# Shaping a minibinder against a DUF3019 protein

Let's begin with a tryptophan. It lay in a loop near the C-terminus of our target, a DUF3019 domain-containing protein from Paraglaciecola, and two helices of an 87-residue minibinder gathered around its ring.

The target: MANTPSWTVQPNICIAKEVGETCHIQLIITTQNLQSGVYCLFMGSKKVICSQKGGLPRKLALSYSENISLILKDKTGSQVLSHNLSIKYKEAKKYRRRIRNPWSIF

The starting binder: SNSDELFDYLFQAVNRMLIYLVQGRRDLAEEVFSMLESSMKPEDQDKARRMFREILSAFERFRRSGNKEEFHDDIDDAFYDFVDEVL

Predicted structure:
């Protein structure tokens, strides 16, 4: 049996200043156990790019304005992999008098 | 809250960097930092890189001295100065 395909896509968060801001990020994509063939990346229903010889691009620039899913589909249109992209917004709320958490290595 | 999620995201990223540094895997610590940096807007990326350089310097001092308390304080200073500037 073939190994289960997987991927690492980074980052999964864009830290934005205010609601409605478009995020412009560069994704780093690494796949594992992906069989040879044609795959296409989708952002929601929008096709972003399809694989070339040598697979998916390692670096991919994207722009998005709301939480979305990045979906890899095979030639039959079946979802093979997914990755959630989110936007988190800064707040003026504070870390004053916050108890400092210990670091894991101590 | 949204700010608690951001704090946890940043805190966990630094924890992962430290774990890799202690394991002798500076290359993996640098990959974690690259992910953190790429999640930030350009105006905050310089601040993040400064924090990372301070963490690396603190780790090098720790390797020579073995002083855990000083290392902990140095990491605290680097991280919370960064958080105060960007959150």

That tryptophan was target W103, met by binder helices 1 and 4. Helix 1 also reached the target's strands at I15 and K88, while helix 2 lay against target Q10 and P11. Every structure and binding effect here was computed, and none was tested experimentally. A script chose the mutations, always applying them to the best binder so far, the running best.

## Design 1: L6->F/K68->D

In the presence of L6->F/K68->D, predicted binding was diminished. In helix 1, L6 had nestled against target I15 and K88, while K68 in helix 4 only grazed target F106. The variant could not be placed reliably. Perhaps the ring crowded the strands, but the charge reversal could also have been responsible.

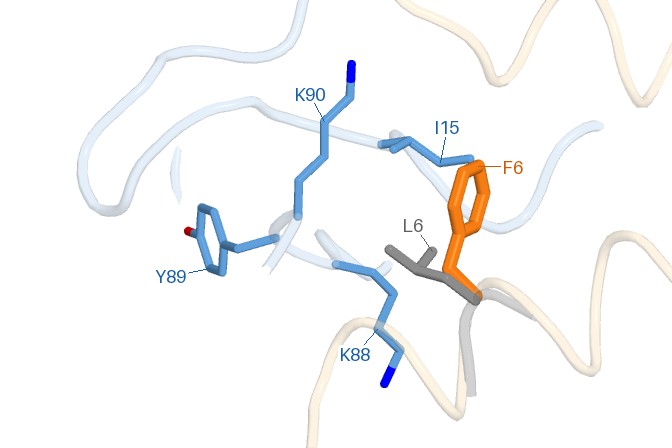
L6->F overlaid on the earlier pose near target I15, K88, Y89 and K90, with the old side chain gray, the new one orange and target residues blue. Each close-up shows one of several predicted models, with close polar atoms joined by dashes; the discussion ignores those that don't recur across predictions.

## Design 2: L18->Y/Y80->Q

When we introduced L18->Y/Y80->Q, we saw roughly steady binding in the prediction. L18 in helix 1 had rested on target W103 and I105, whereas tyrosine just brushed W103. In helix 4, Y80 had leaned on target R100 and hydrogen-bonded to the N101 backbone, whereas glutamine skimmed R97 through I99. New contacts elsewhere, including binder F7 with target R97, may have compensated. Neither mutation was kept.

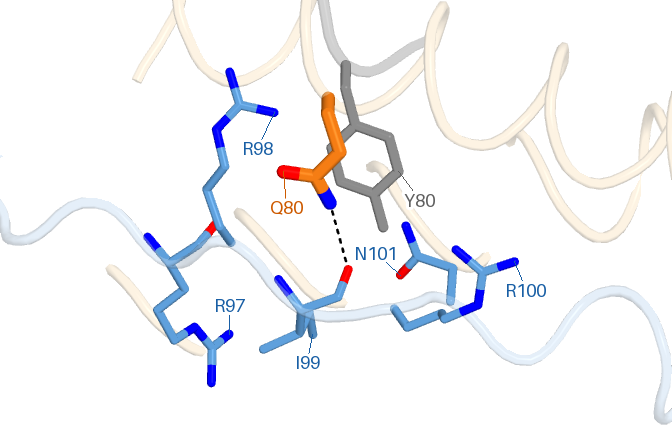
Y80->Q beside target R97 through N101.

## Design 3: E5->A/D8->E

After E5->A/D8->E, the computed affinity was lower. Both positions lay in helix 1, where E5 had formed a salt bridge with target K88 and D8 had no lasting partner. No dependable pose emerged. Removing the bridging charge seemed the likelier cause, though the pair could not establish that.

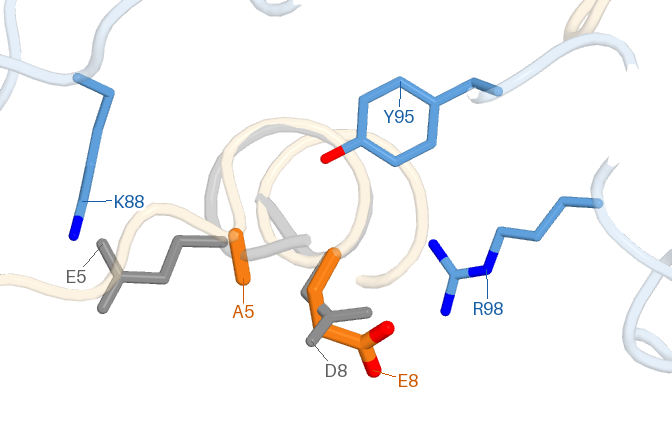
E5->A/D8->E with target K88, Y95 and R98.

## Design 4: E5->L

With E5->L present, modeled binding appeared diminished, and the binder's placement became uncertain. This time position 5 changed alone. Leucine suits a helix but cannot pair with the positive charge of target K88, which suggested that the glutamate's carboxylate mattered.

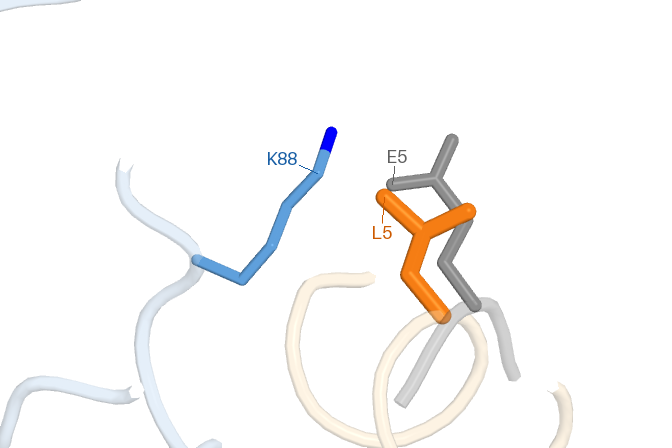
E5->L superimposed on the earlier pose beside target K88.

## Design 5: L6->F/Y80->R

Introducing L6->F/Y80->R gave us looser predicted binding. With no trustworthy pose, we had only the old contacts to consult. Arginine may have been repelled by target R100, against which Y80 had lain, or phenylalanine may have fitted poorly beside target I15 and K88. The starting binder remained the running best.

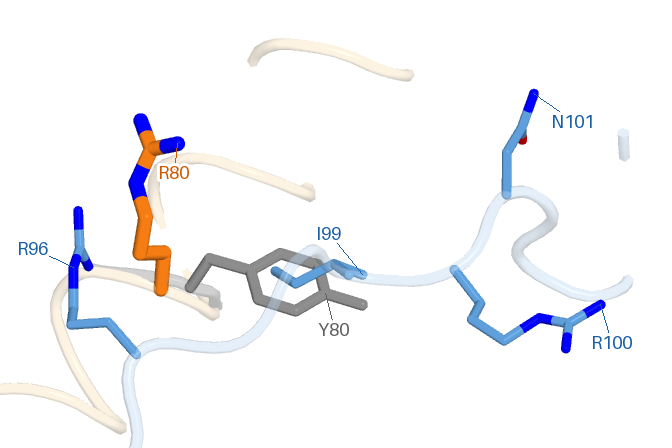
Y80->R among target R96, I99, R100 and N101.

## Design 6: S3->N/Y80->W

After S3->N/Y80->W, the predicted affinity was much higher, and this became the running best. In helix 1, N3 kept serine's contact with target E91 and added a hydrogen bond to its backbone. W80 exchanged tyrosine's partners for target R96, R98 and I99, hydrogen-bonding to the I99 backbone.

Why might that help? A broad indole ring suits both the long arms of arginines and the hydrocarbon of isoleucine. Still, the mutations arrived together, so neither could claim the gain alone.

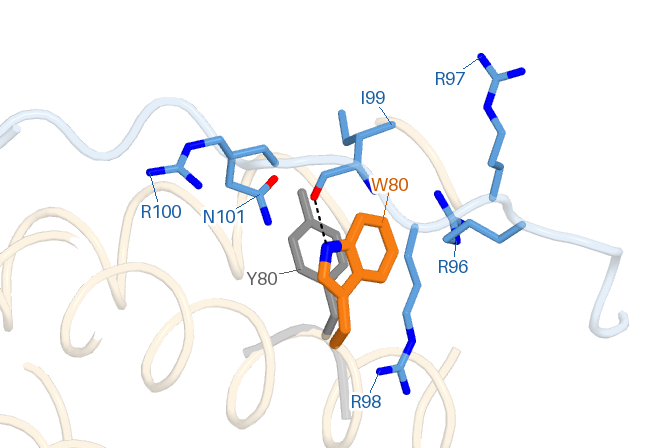
Y80->W alongside target R96 through N101.

## Design 7: N2->D

In the presence of N2->D, computed binding was enhanced, and the mutation was carried forward. At the start of helix 1, aspartate preserved the hydrogen bonds to target Y89 and E91 but shifted its packing from E91 to K88. A negative charge plausibly suited both that lysine and the helix's N-terminal end. Next door, binder S1 gained a hydrogen bond to target E91.

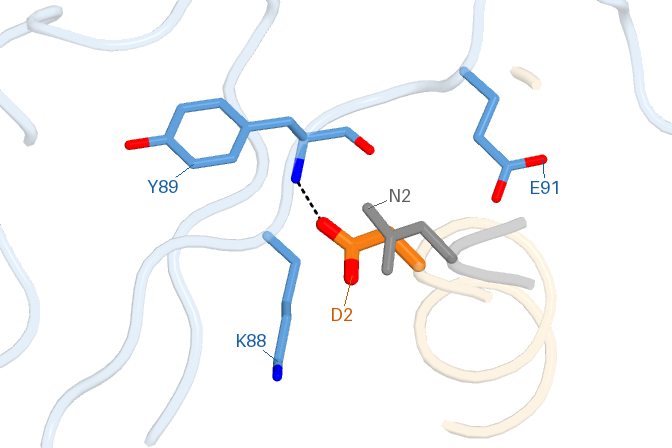
N2->D with target K88, Y89 and E91.

## Design 8: E5->A

When we introduced E5->A alone, we saw looser modeled binding. Alanine still touched target K88, but the salt bridge was gone. Touching the lysine was apparently no substitute for pairing with its charge, and E5 stayed.

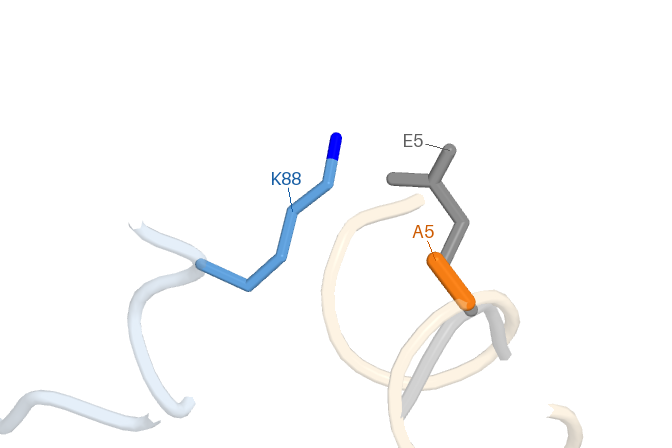
E5->A facing target K88.

## Design 9: N15->Q

After N15->Q, the expected affinity was about the same. From helix 1, both amides contacted target W103 and S104 and hydrogen-bonded to the S104 backbone. The longer glutamine lost a second bond to that serine, while target F106 traded binder partners. These changes seemed to balance, and N15 was retained.

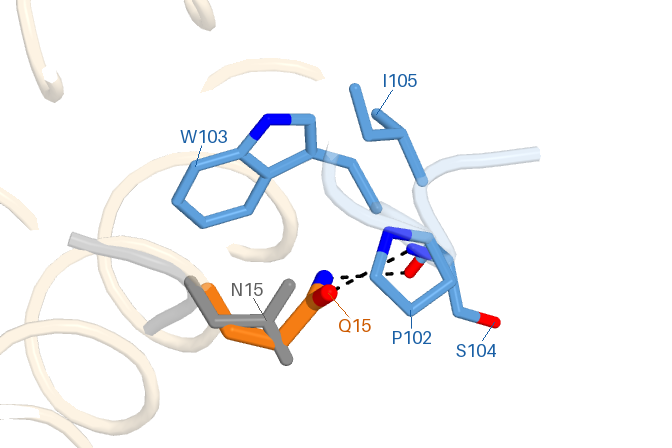
N15->Q near target P102, W103, S104 and I105.

## Design 10: L6->I/L87->A

With L6->I/L87->A in place, predicted binding was diminished. Isoleucine kept leucine's target partners, I15, K88 and K90. At the binder's tail, alanine settled against target Y95, where leucine had only grazed K93 and K94. Those local contacts did not explain the decline, although binder S1 and D2 both lost hydrogen bonds to target E91. The pair was dropped.

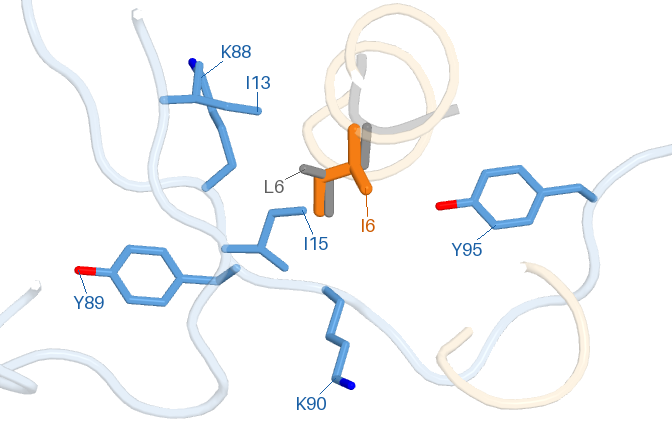
L6->I amid target I13, I15, K88 and K90.

## Design 11: M17->I/W80->Y

Introducing M17->I/W80->Y loosened the computed binding. Position 17 in helix 1 had no persistent target contact in either form. Tyrosine at 80 touched target R97, giving up tryptophan's packing with R98 and I99 and its backbone hydrogen bond. That pointed toward the value of W80, though an effect of I17 within the binder remained possible.

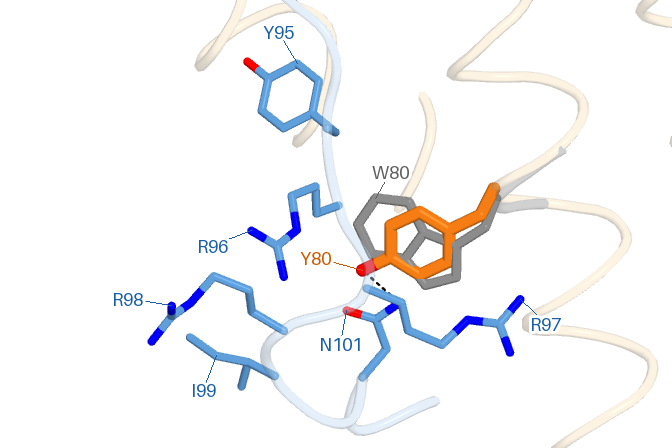
W80->Y beside target R96, R97, R98 and I99.

## Design 12: E5->Q/F11->P

After E5->Q/F11->P, the predicted affinity was far lower, and the complex had no convincing arrangement. Glutamine removed the charge facing target K88. Proline removed a ring that had covered target N101, P102 and W103, and probably disturbed helix 1, since it lacks a backbone hydrogen-bond donor. Their shares of the damage could not be separated.

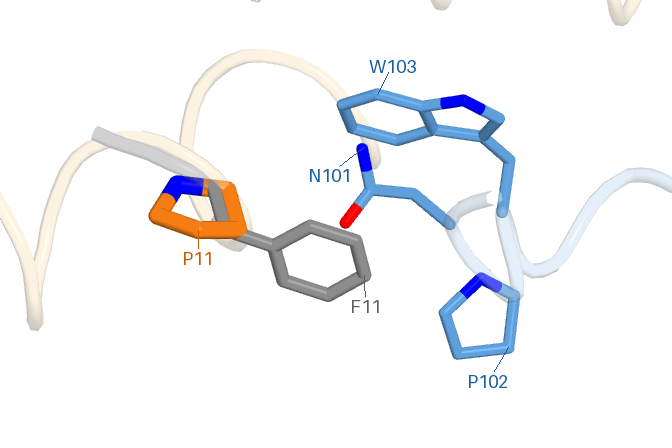
F11->P laid over the earlier pose near target N101, P102 and W103.

## Design 13: F7->K/F11->W

In the presence of F7->K/F11->W, modeled binding appeared essentially unaffected. In helix 1, F7 had scarcely reached target N101, and lysine found no stable partner. W11 covered target N101, P102 and W103 just as phenylalanine had, suggesting room for a larger aromatic ring. The running best did not change.

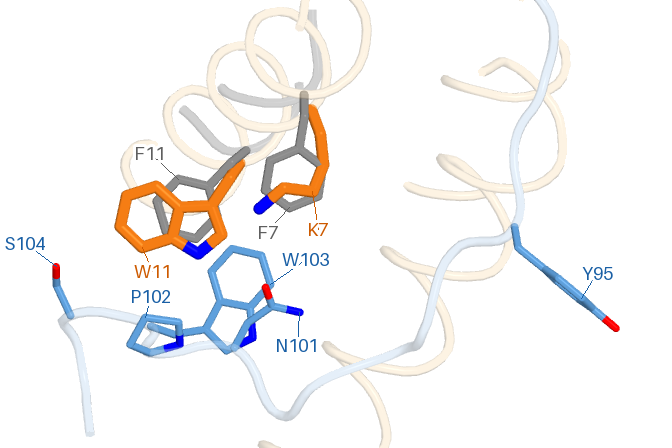
F7->K/F11->W with target Y95, N101, P102 and W103.

## Design 14: L18->A

When we introduced L18->A, predicted binding held about steady. Alanine lost contact with target W103 but kept I105, while binder I19 and V22 picked up target I105 and F106, respectively. These neighbors may have made up for the smaller side chain. The mutation was not adopted.

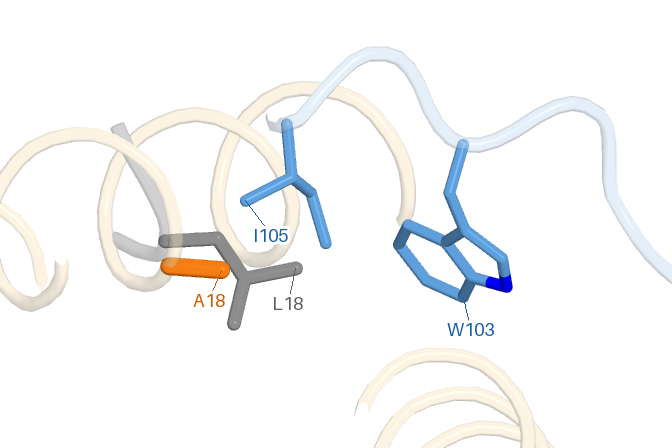
L18->A next to target W103 and I105.

## Design 15: E5->I

After E5->I, the computed affinity was much lower, with no reliable bound pose. Like alanine and leucine, isoleucine could not form the salt bridge to target K88. Its branching near the backbone also suits helices less well, which may have deepened the loss.

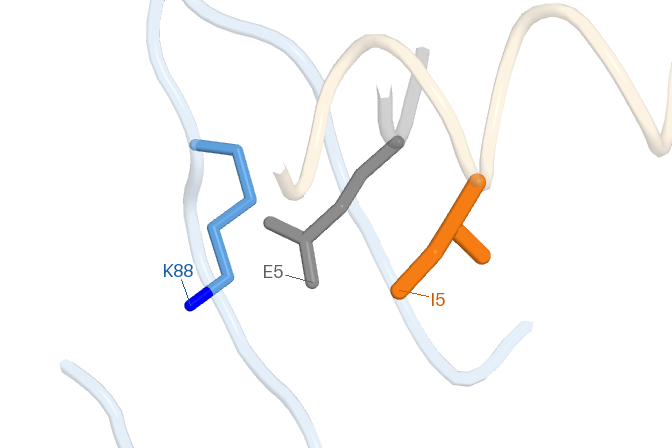
E5->I near target K88.

## Design 16: E69->Q

With E69->Q present, predicted binding looked largely unchanged. In helix 4, the salt bridge to target R100 became a hydrogen bond, so a neutral polar partner apparently sufficed here. Design 7 remained the running best.

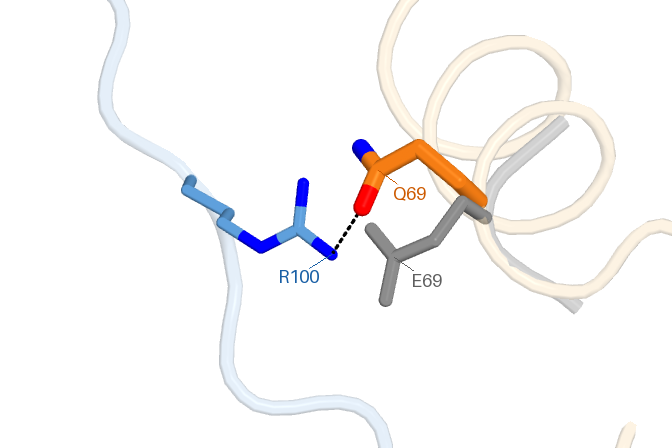
E69->Q facing target R100.

## Design 17: M35->I

Introducing M35->I gave us tighter modeled binding, and the mutation was kept. In helix 2, methionine had rested on target Q10, whereas isoleucine also engaged P11 and I28. Its compact, branched shape probably fitted this partly hydrophobic patch more closely.

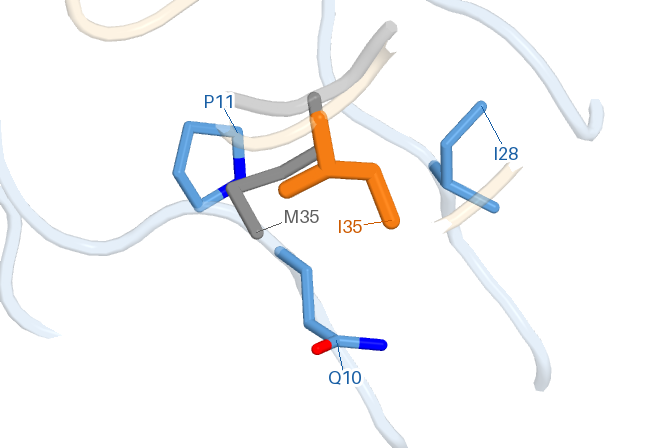
M35->I against target Q10, P11 and I28.

## What this target wanted

The overall best was design 17, carrying N2->D/S3->N/M35->I/Y80->W. It was predicted to bind far better than the start, with a confidently modeled interface.

Its sequence: SDNDELFDYLFQAVNRMLIYLVQGRRDLAEEVFSILESSMKPEDQDKARRMFREILSAFERFRRSGNKEEFHDDIDDAFWDFVDEVL

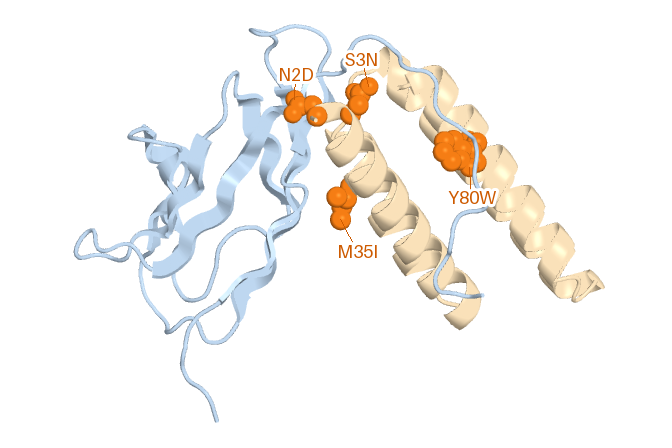
The whole final complex, with the target pale blue, the binder pale orange and side chains that differ from the start as orange spheres.

So what did the predictions favor? Beside target K88, they favored acidic side chains at binder positions 2 and 5. Against target P11 and I28, they preferred a branched hydrophobic residue at 35. Tryptophan at 80, lying along target R96, R98 and I99, was favored together with asparagine at 3, bonded to the backbone of target E91.

And our opening tryptophan? Target W103 ended up surrounded by binder F11, V14, L18, H72, I75 and F79, with a hydrogen bond from D76. Much of that pocket was never varied, but it tolerated a larger aromatic at 11, alanine at 18 and a longer amide nearby at 15.

Above all, the predictions argued against removing the charge at binder position 5. More tentatively, because these mutations came in pairs, they favored keeping leucine at 6 and avoiding proline at 11 and arginine at 80.